The target is a DUF6415 family natural product biosynthesis protein from an unclassified Streptomyces, possibly just one domain of it. The site considered here is a helical surface with aliphatic, aromatic and charged side chains.

Target sequence: MLGLLRRWAWTALDSEAVLDDVATALDGMTPSEEAIGTFVRRLRGHLMQLVDIAVSTRVRQKSAYADILIQQARALRAEEMPGGHHRGVPHLRRTAWFVSELLDQLVALGSIEGAA

The binder was a nanobody, starting from: EVQLVESGGGLVQAGGSLRLSCAASGFSSSTYTDYWYRQAPGKEREWVAAIMYNGFAFYADSVKGRFTISRDNSKNTVYLQMNSLKPEDTAVYYCNVRNRSVRDDFGVYWGQGTQVTVSS

This is the structural model for those sequences.
Amino acid sequence: MLGLLRRWAWTALDSEAVLDDVATALDGMTPSEEAIGTFVRRLRGHLMQLVDIAVSTRVRQKSAYADILIQQARALRAEEMPGGHHRGVPHLRRTAWFVSELLDQLVALGSIEGAA
Amino acid sequence: EVQLVESGGGLVQAGGSLRLSCAASGFSSSTYTDYWYRQAPGKEREWVAAIMYNGFAFYADSVKGRFTISRDNSKNTVYLQMNSLKPEDTAVYYCNVRNRSVRDDFGVYWGQGTQVTVSS
Repeated sequence: MLGLLRRWAWTALDSEAVLDDVATALDGMTPSEEAIGTFVRRLRGHLMQLVDIAVSTRVRQKSAYADILIQQARALRAEEMPGGHHRGVPHLRRTAWFVSELLDQLVALGSIEGAA
Repeated sequence: EVQLVESGGGLVQAGGSLRLSCAASGFSSSTYTDYWYRQAPGKEREWVAAIMYNGFAFYADSVKGRFTISRDNSKNTVYLQMNSLKPEDTAVYYCNVRNRSVRDDFGVYWGQGTQVTVSS
């Protein structure tokens, strides 16, 4: 029963929205100072959702790289939100890279259905 | 079109060193993460090392302290320096690149592999 509910919850992940946010953050366009905090919070949300899926599907036991990514994700979430634009943009891009990396690992390991 | 070409594999005695190279062509962006994987006969492919766009590198526990991944952006080439090689490191080594460009599909590219054989 719980396993079925967990699988349905993770199949509802909007991986296309996650990929769109990652692509926007990494394409080199600099968000406005007003928008950067909201965008960072959204990417952190994606990151923690992927961590939850990874833990639920025991990815840490299957992939040493995925385990490292989870540790880095938790460390990143524990950081204070960056002040100002010059610290915010690097933080945004680093967060996006970890989202992308963890998503890739989950797709490769079968925890999330691949987009293509 | 993207091409990855590994080189630098070969036969080496235990305790020796090799440097693998992965030359990439057809990429137009610096948004890639570069990886090394390996596959020993009869075993699953396993992750060895990764290097992010900003130079941060990560390693599997089995190779930490012995292997170093690096990238030369001017040559679009990723290296794996392998020191203190052990017979357990014997495998086909693959370079792998994951493309995160907005304009392309979410792309994953693999090289053909290069054999590393470590004799005892």

Both chains are numbered sequentially, without antibody numbering conventions. All structures and binding outcomes below were computed, not measured. Each mutant was built on, and compared with, the best design so far, called the working design.

## Mutant 1: T31L

Carrying T31L in CDR1, the nanobody was predicted to bind more strongly than the starting design. The start had no reliable placement on the target, whereas the mutant docked with L31 against target L26. Leucine plausibly offered that nonpolar side chain a better partner than threonine had. This became the working design.

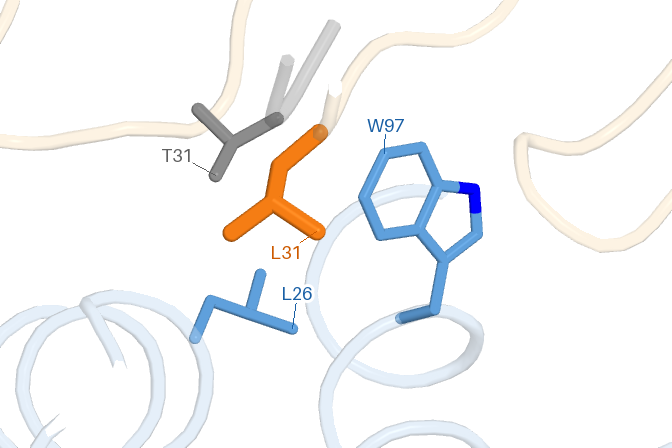
T31L near target L26 and W97, with the old side chain gray, the new one orange and target residues blue. Throughout, dashed lines are the polar contacts of just the one model drawn; some don't hold up in repeat predictions, and the text doesn't count them.

## Mutant 2: L31F, T33Y, R100F

After L31F, T33Y and R100F, predicted affinity was far lower, and the binding mode became uncertain. In CDR1, L31 had touched target L26, and T33 had hydrogen-bonded to target W97 and E101. In CDR3, R100 had formed salt bridges with target E101 and D104. Aromatic rings may have crowded these polar contacts out, but no change was isolated.

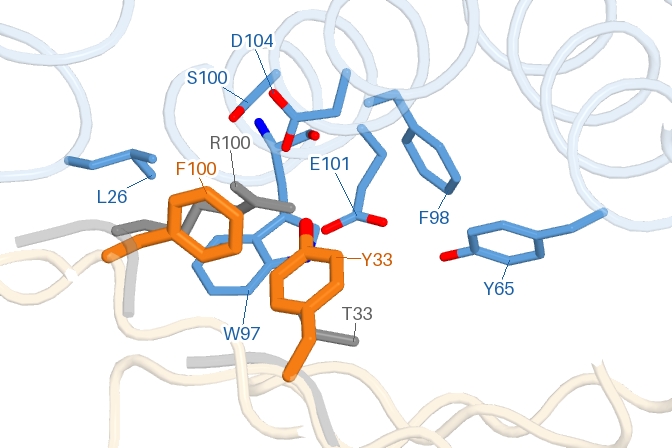
R100F and T33Y, overlaid on the earlier pose, near target W97, E101 and D104.

## Mutant 3: M52N

Were the binder to take on M52N in CDR2, the expected result would be a loss of binding. Methionine had rested against target W97, and with the shorter, polar asparagine no dependable pose emerged. At this stage the interface may have needed that nonpolar contact.

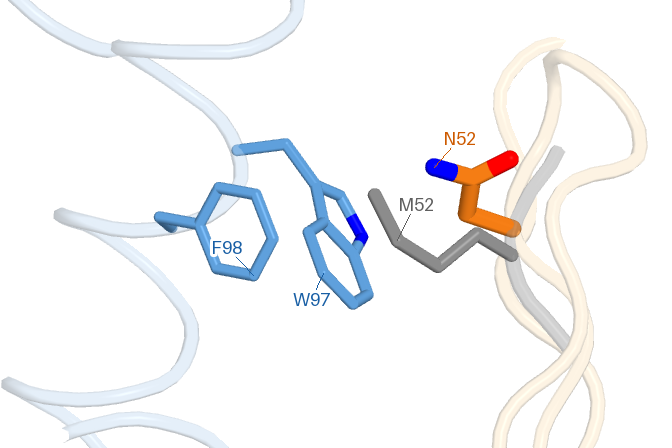
M52N near target W97 and F98.

## Mutant 4: Y53L

With Y53L in CDR2, the nanobody was probably a weaker binder than the working design. Tyrosine had also leaned on target W97, and the mutant could not be placed reliably. Leucine lacks both the ring and the hydroxyl, and either could have mattered.

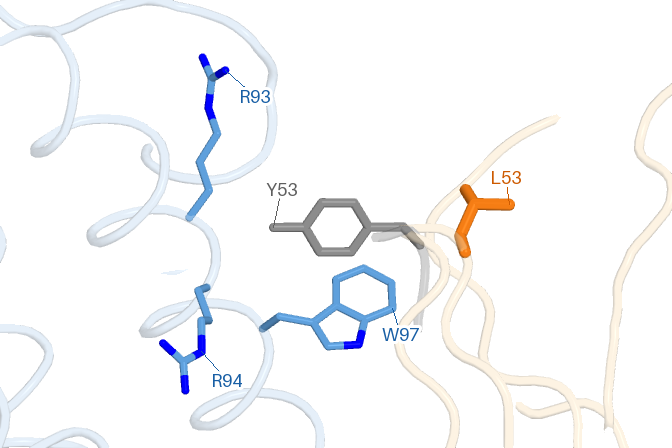
Y53L near target R93, R94 and W97.

## Mutant 5: F56L

After F56L in CDR2, computed affinity rose. Phenylalanine had made no consistent contact, and leucine only grazed target F98. Elsewhere, binder R100 settled against target E101, and binder R103 formed a salt bridge with target D20. The smaller side chain perhaps let the whole nanobody seat better. The change was kept.

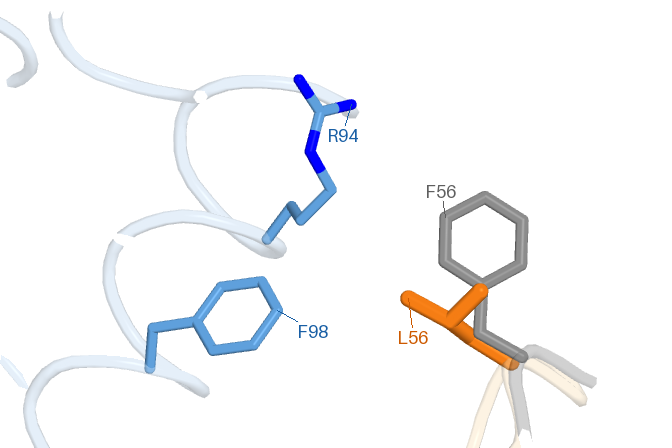
F56L near target R94 and F98.

## Mutant 6: R100Y

Adopting R100Y was predicted to cost binding. Tyrosine still touched target L26 and hydrogen-bonded to E101, but gave up arginine's contact with W97 and its salt bridges to E101 and D104. Leaving those target acids without a replacement positive charge was a likely penalty.

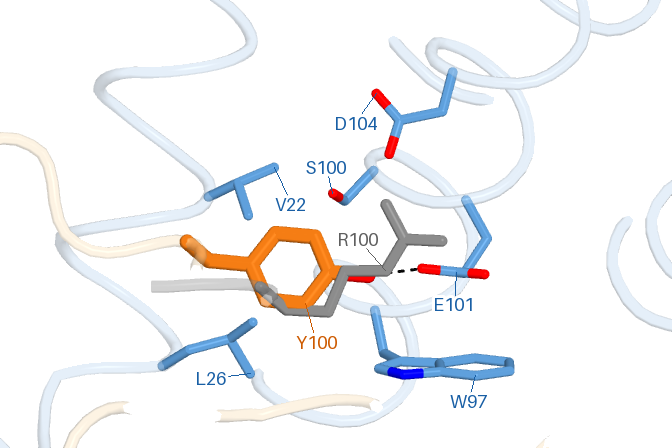
R100Y near target L26, W97, E101 and D104.

## Mutant 7: A50R

Carrying A50R in CDR2, the nanobody was probably a far weaker binder. Alanine had sat against target Y65, and arginine left no credible pose. A spot that suits a methyl group likely has little room for a long, charged chain.

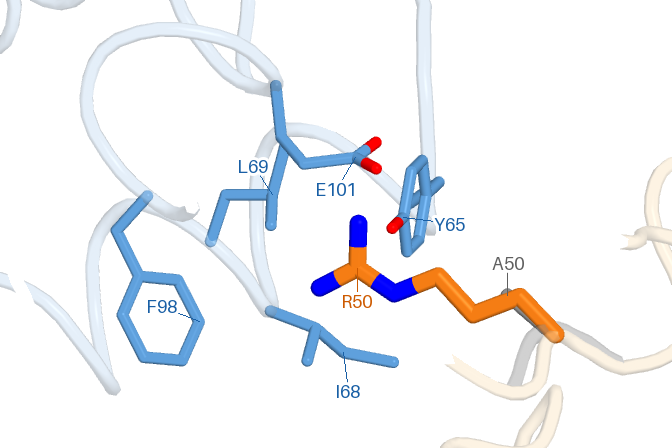
A50R, overlaid on the earlier pose, near target Y65, I68 and F98.

## Mutant 8: M52N

After M52N, now alongside L56, predicted affinity was higher. Methionine had touched target W97 and F98, while asparagine kept only W97. Binder F58 gained contact with W97, although binder R100 lost some packing and R103 lost its salt bridge. These contacts do not readily explain the gain, but the contrast with mutant 3 suggests that position 52 depended on its neighbour at 56. N52 was carried forward.

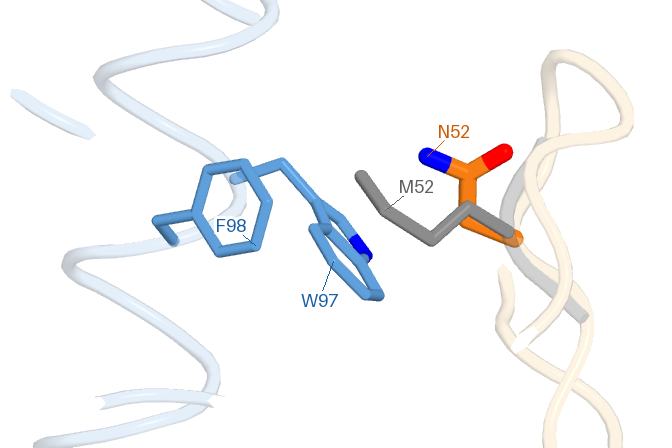
M52N near target W97 and F98.

## Mutant 9: L56T

Were the binder to take on L56T, it would be expected to lose affinity. Leucine's light touch on target F98 disappeared, even though binder R103 picked up target L19 and D20. Threonine was perhaps too short and polar for this aromatic edge.

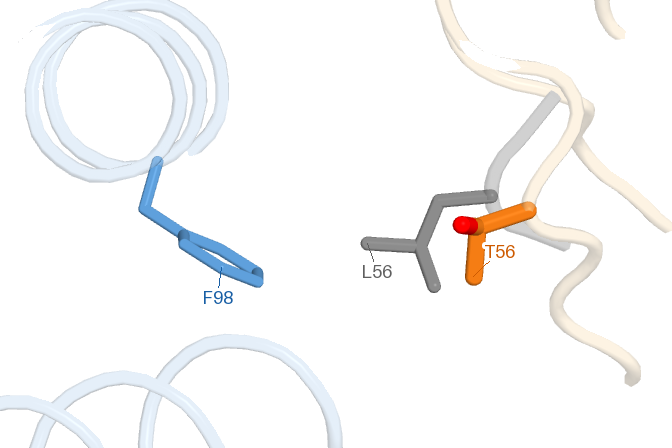
L56T near target F98.

## Mutant 10: L56N

With L56N, the nanobody was predicted to bind far more weakly, and it had no trustworthy pose. Asparagine resembles leucine in size but is polar. Taken with the phenylalanine and threonine results, this suggested that a medium aliphatic side chain best suited the space beside target F98.

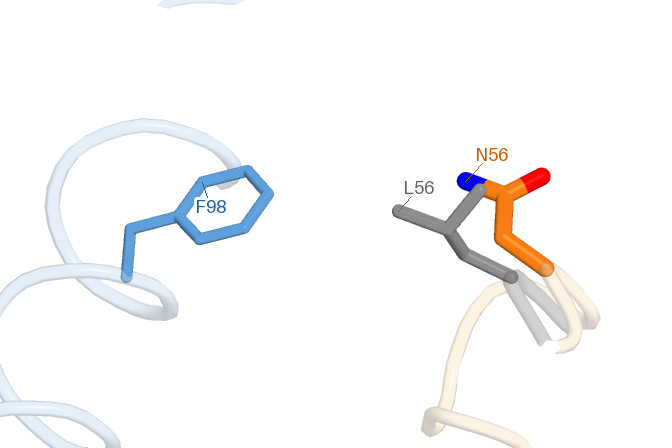
L56N near target F98.

## Mutant 11: F58A, S101G

After F58A and S101G, computed affinity fell steeply and the docking became unreliable. In CDR2, F58 had lain against target Y65, I68, Q72, W97 and F98. In CDR3, S101 had hydrogen-bonded to target D27. Emptying that largely hydrophobic patch was a plausible cause, though glycine may also have loosened the loop.

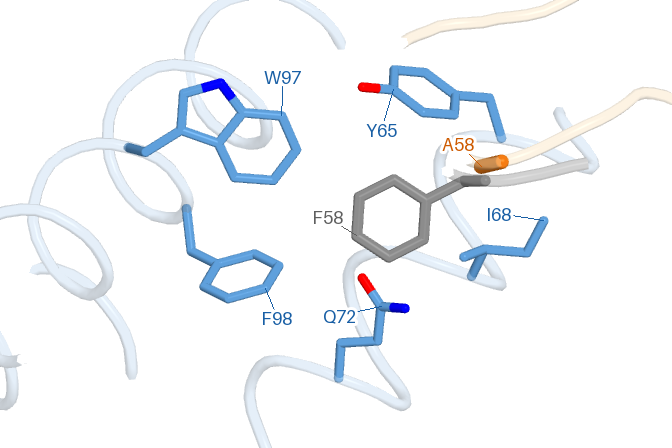
F58A near target Y65, I68, Q72, W97 and F98.

## Mutant 12: R98K, R100V

Taking on R98K and R100V in CDR3 gave a predicted improvement in binding. R98 had only brushed target D104, whereas K98 formed salt bridges with both E101 and D104. V100 traded arginine's bridge to D104 for packing on target L26 and W97, and binder R103 gained target L19 and D20. Unlike mutant 6, this pair seemed to divide the labour, with one residue meeting the acids and the other covering nonpolar surface. Both changes were kept.

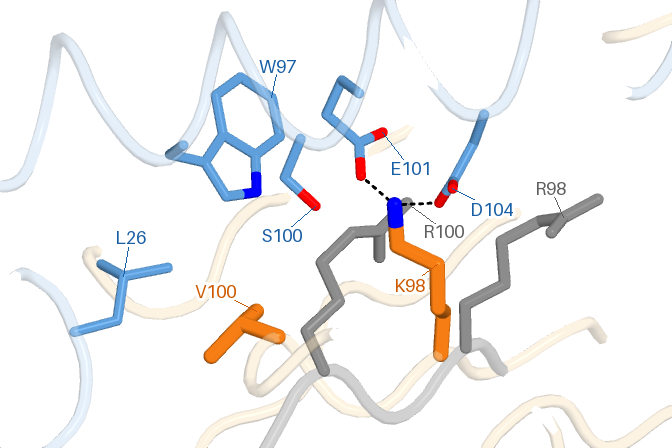
R100V and R98K near target L26, W97, E101 and D104.

## Mutant 13: Y53F

Carrying Y53F, the nanobody was probably a weaker binder. Phenylalanine kept the contact with target W97 and added L26, so packing does not explain the loss. Since only the hydroxyl was removed, that group apparently contributed something.

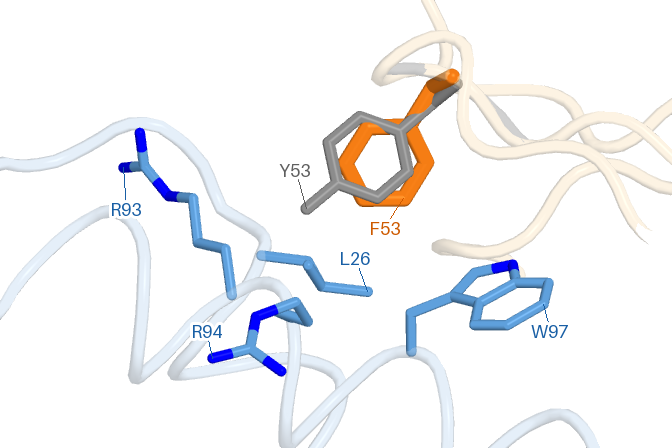
Y53F near target L26, R93 and W97.

## Mutant 14: Y53F, S101D

After Y53F and S101D, predicted affinity was far lower, with no settled pose. Y53F alone had preserved docking and contact with target W97, which pointed to the aspartate for the extra damage. S101 had lain just within reach of target D27, so two negative charges may have repelled each other.

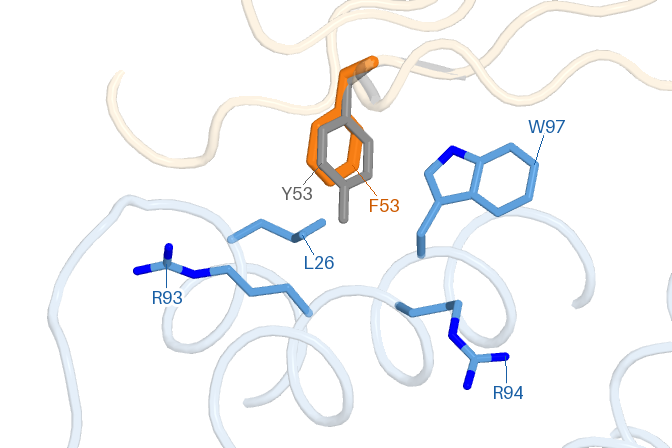
Y53F, overlaid on the earlier pose, near target L26, R93 and W97.

## Mutant 15: Y53F, R103F

Were the binder to take on Y53F and R103F, a loss of binding would be expected. F53 again touched target L26 and W97. In CDR3, F103 kept target L19 and reached S100, L103 and D104, but surrendered the salt bridge to D20. The broader packing did not offset Y53F, and its own effect remained unclear.

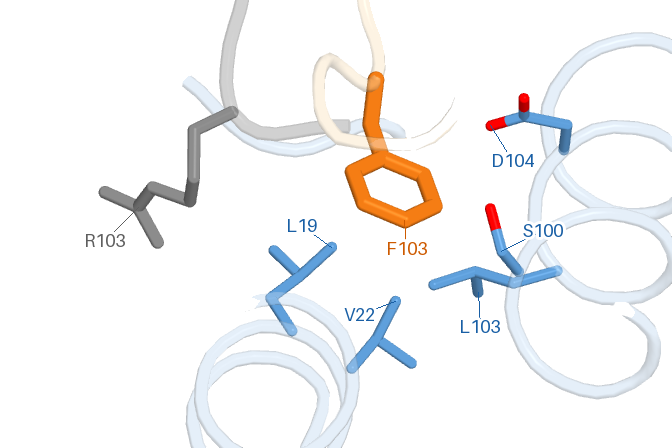
R103F, with the old binder overlaid on the new pose, near target L19, S100, L103 and D104.

## Mutant 16: F58L

With F58L, the nanobody was probably a stronger binder. Leucine retained target I68, Q72 and W97 but released F98. Binder L56 now packed against target W97 and F98, and binder Y53 reached target L26. Trimming the ring while staying hydrophobic may have let CDR2 settle closer. The working design took up L58.

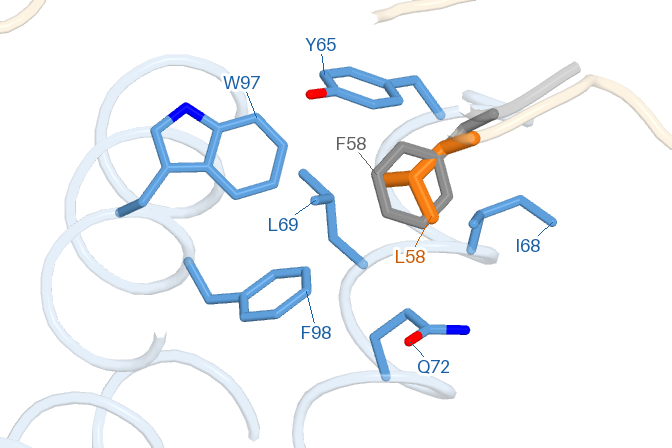
F58L near target I68, Q72, W97 and F98.

## Mutant 17: T33H, Y53Q, S101H

After T33H, Y53Q and S101H, computed affinity dropped sharply. H33 preserved threonine's hydrogen bond and packing with target W97. Q53 lost W97 and scarcely reached target L26, while H101 rested on target D27 without serine's hydrogen bond. Losing Y53 fitted the earlier pattern, but blame could not be assigned to one change.

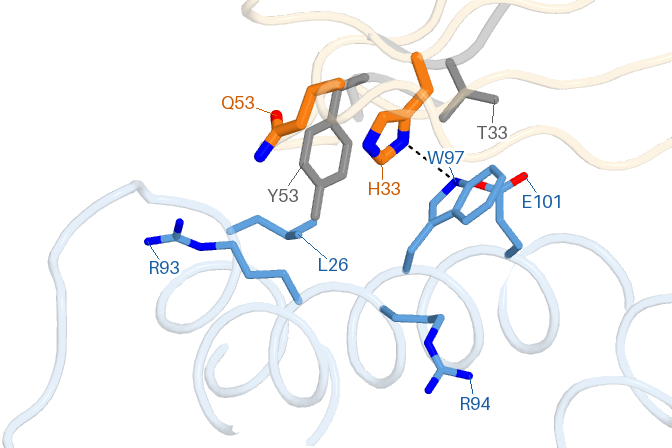
T33H and Y53Q near target L26, W97 and E101.

## Mutant 18: N54D, N99D, S101L

Adopting N54D, N99D and S101L was predicted to improve binding. In CDR2, N54 had made no lasting contact, whereas D54 formed a salt bridge with target R93. Position 99 in CDR3 had no stable partner before or after. L101 exchanged a hydrogen bond to target D27 for packing on A23. Binder T33 also engaged target E101, and Y53 reached R93, although V100 left L26. The new charge pair and nonpolar contact were both plausible contributors, and all three changes were kept.

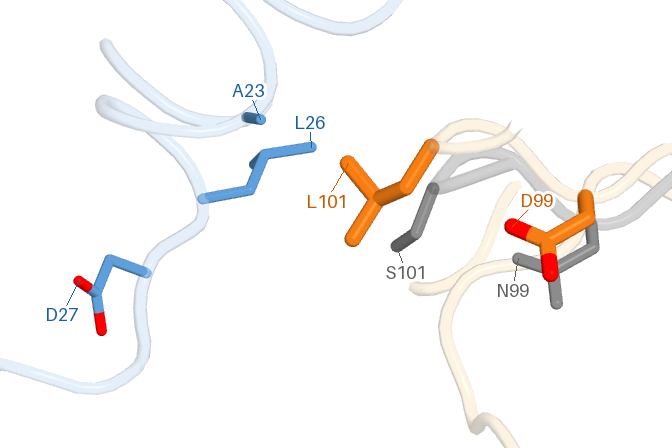
S101L and N99D near target A23, L26 and D27.

## The resulting design

Mutant 18 was the best design overall, with a confidently modelled interface and far better predicted binding than the start. It carried T31L, M52N, N54D, F56L, F58L, R98K, N99D, R100V and S101L.

Final sequence: EVQLVESGGGLVQAGGSLRLSCAASGFSSSLYTDYWYRQAPGKEREWVAAINYDGLALYADSVKGRFTISRDNSKNTVYLQMNSLKPEDTAVYYCNVKDVLVRDDFGVYWGQGTQVTVSS

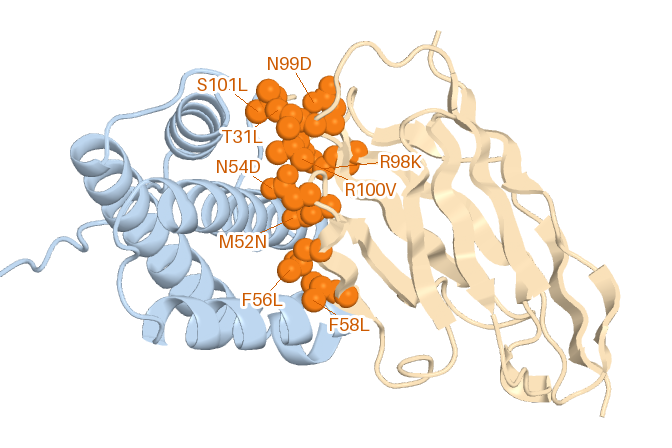
The final complex, with the target pale blue, the binder pale orange and side chains differing from the start as orange spheres.

## What this target wants

The predictions favoured a binder built around target W97, surrounded by binder T33, N52, Y53, L56 and L58. Position 53 did best as tyrosine, which in the final model hydrogen-bonded to the backbone of target R93 and W97. Positions 56 and 58 preferred leucine to phenylalanine. Binder Y35, framework W47 and a small A50 covered target Y65, while L101 met target A23.

Around this core, the favoured designs matched charges: binder D54 with target R93, K98 with D104, and R103 with D20. The hydroxyl-bearing binder residues T33 and Y35 supplied hydrogen bonds to target E101.

The predictions argued against replacing binder Y53, or placing arginine at 50, small polar residues at 56 or an acid at 101. They also disfavoured removing the positive charge at 100 unless another residue took over the target's acidic pair, E101 and D104.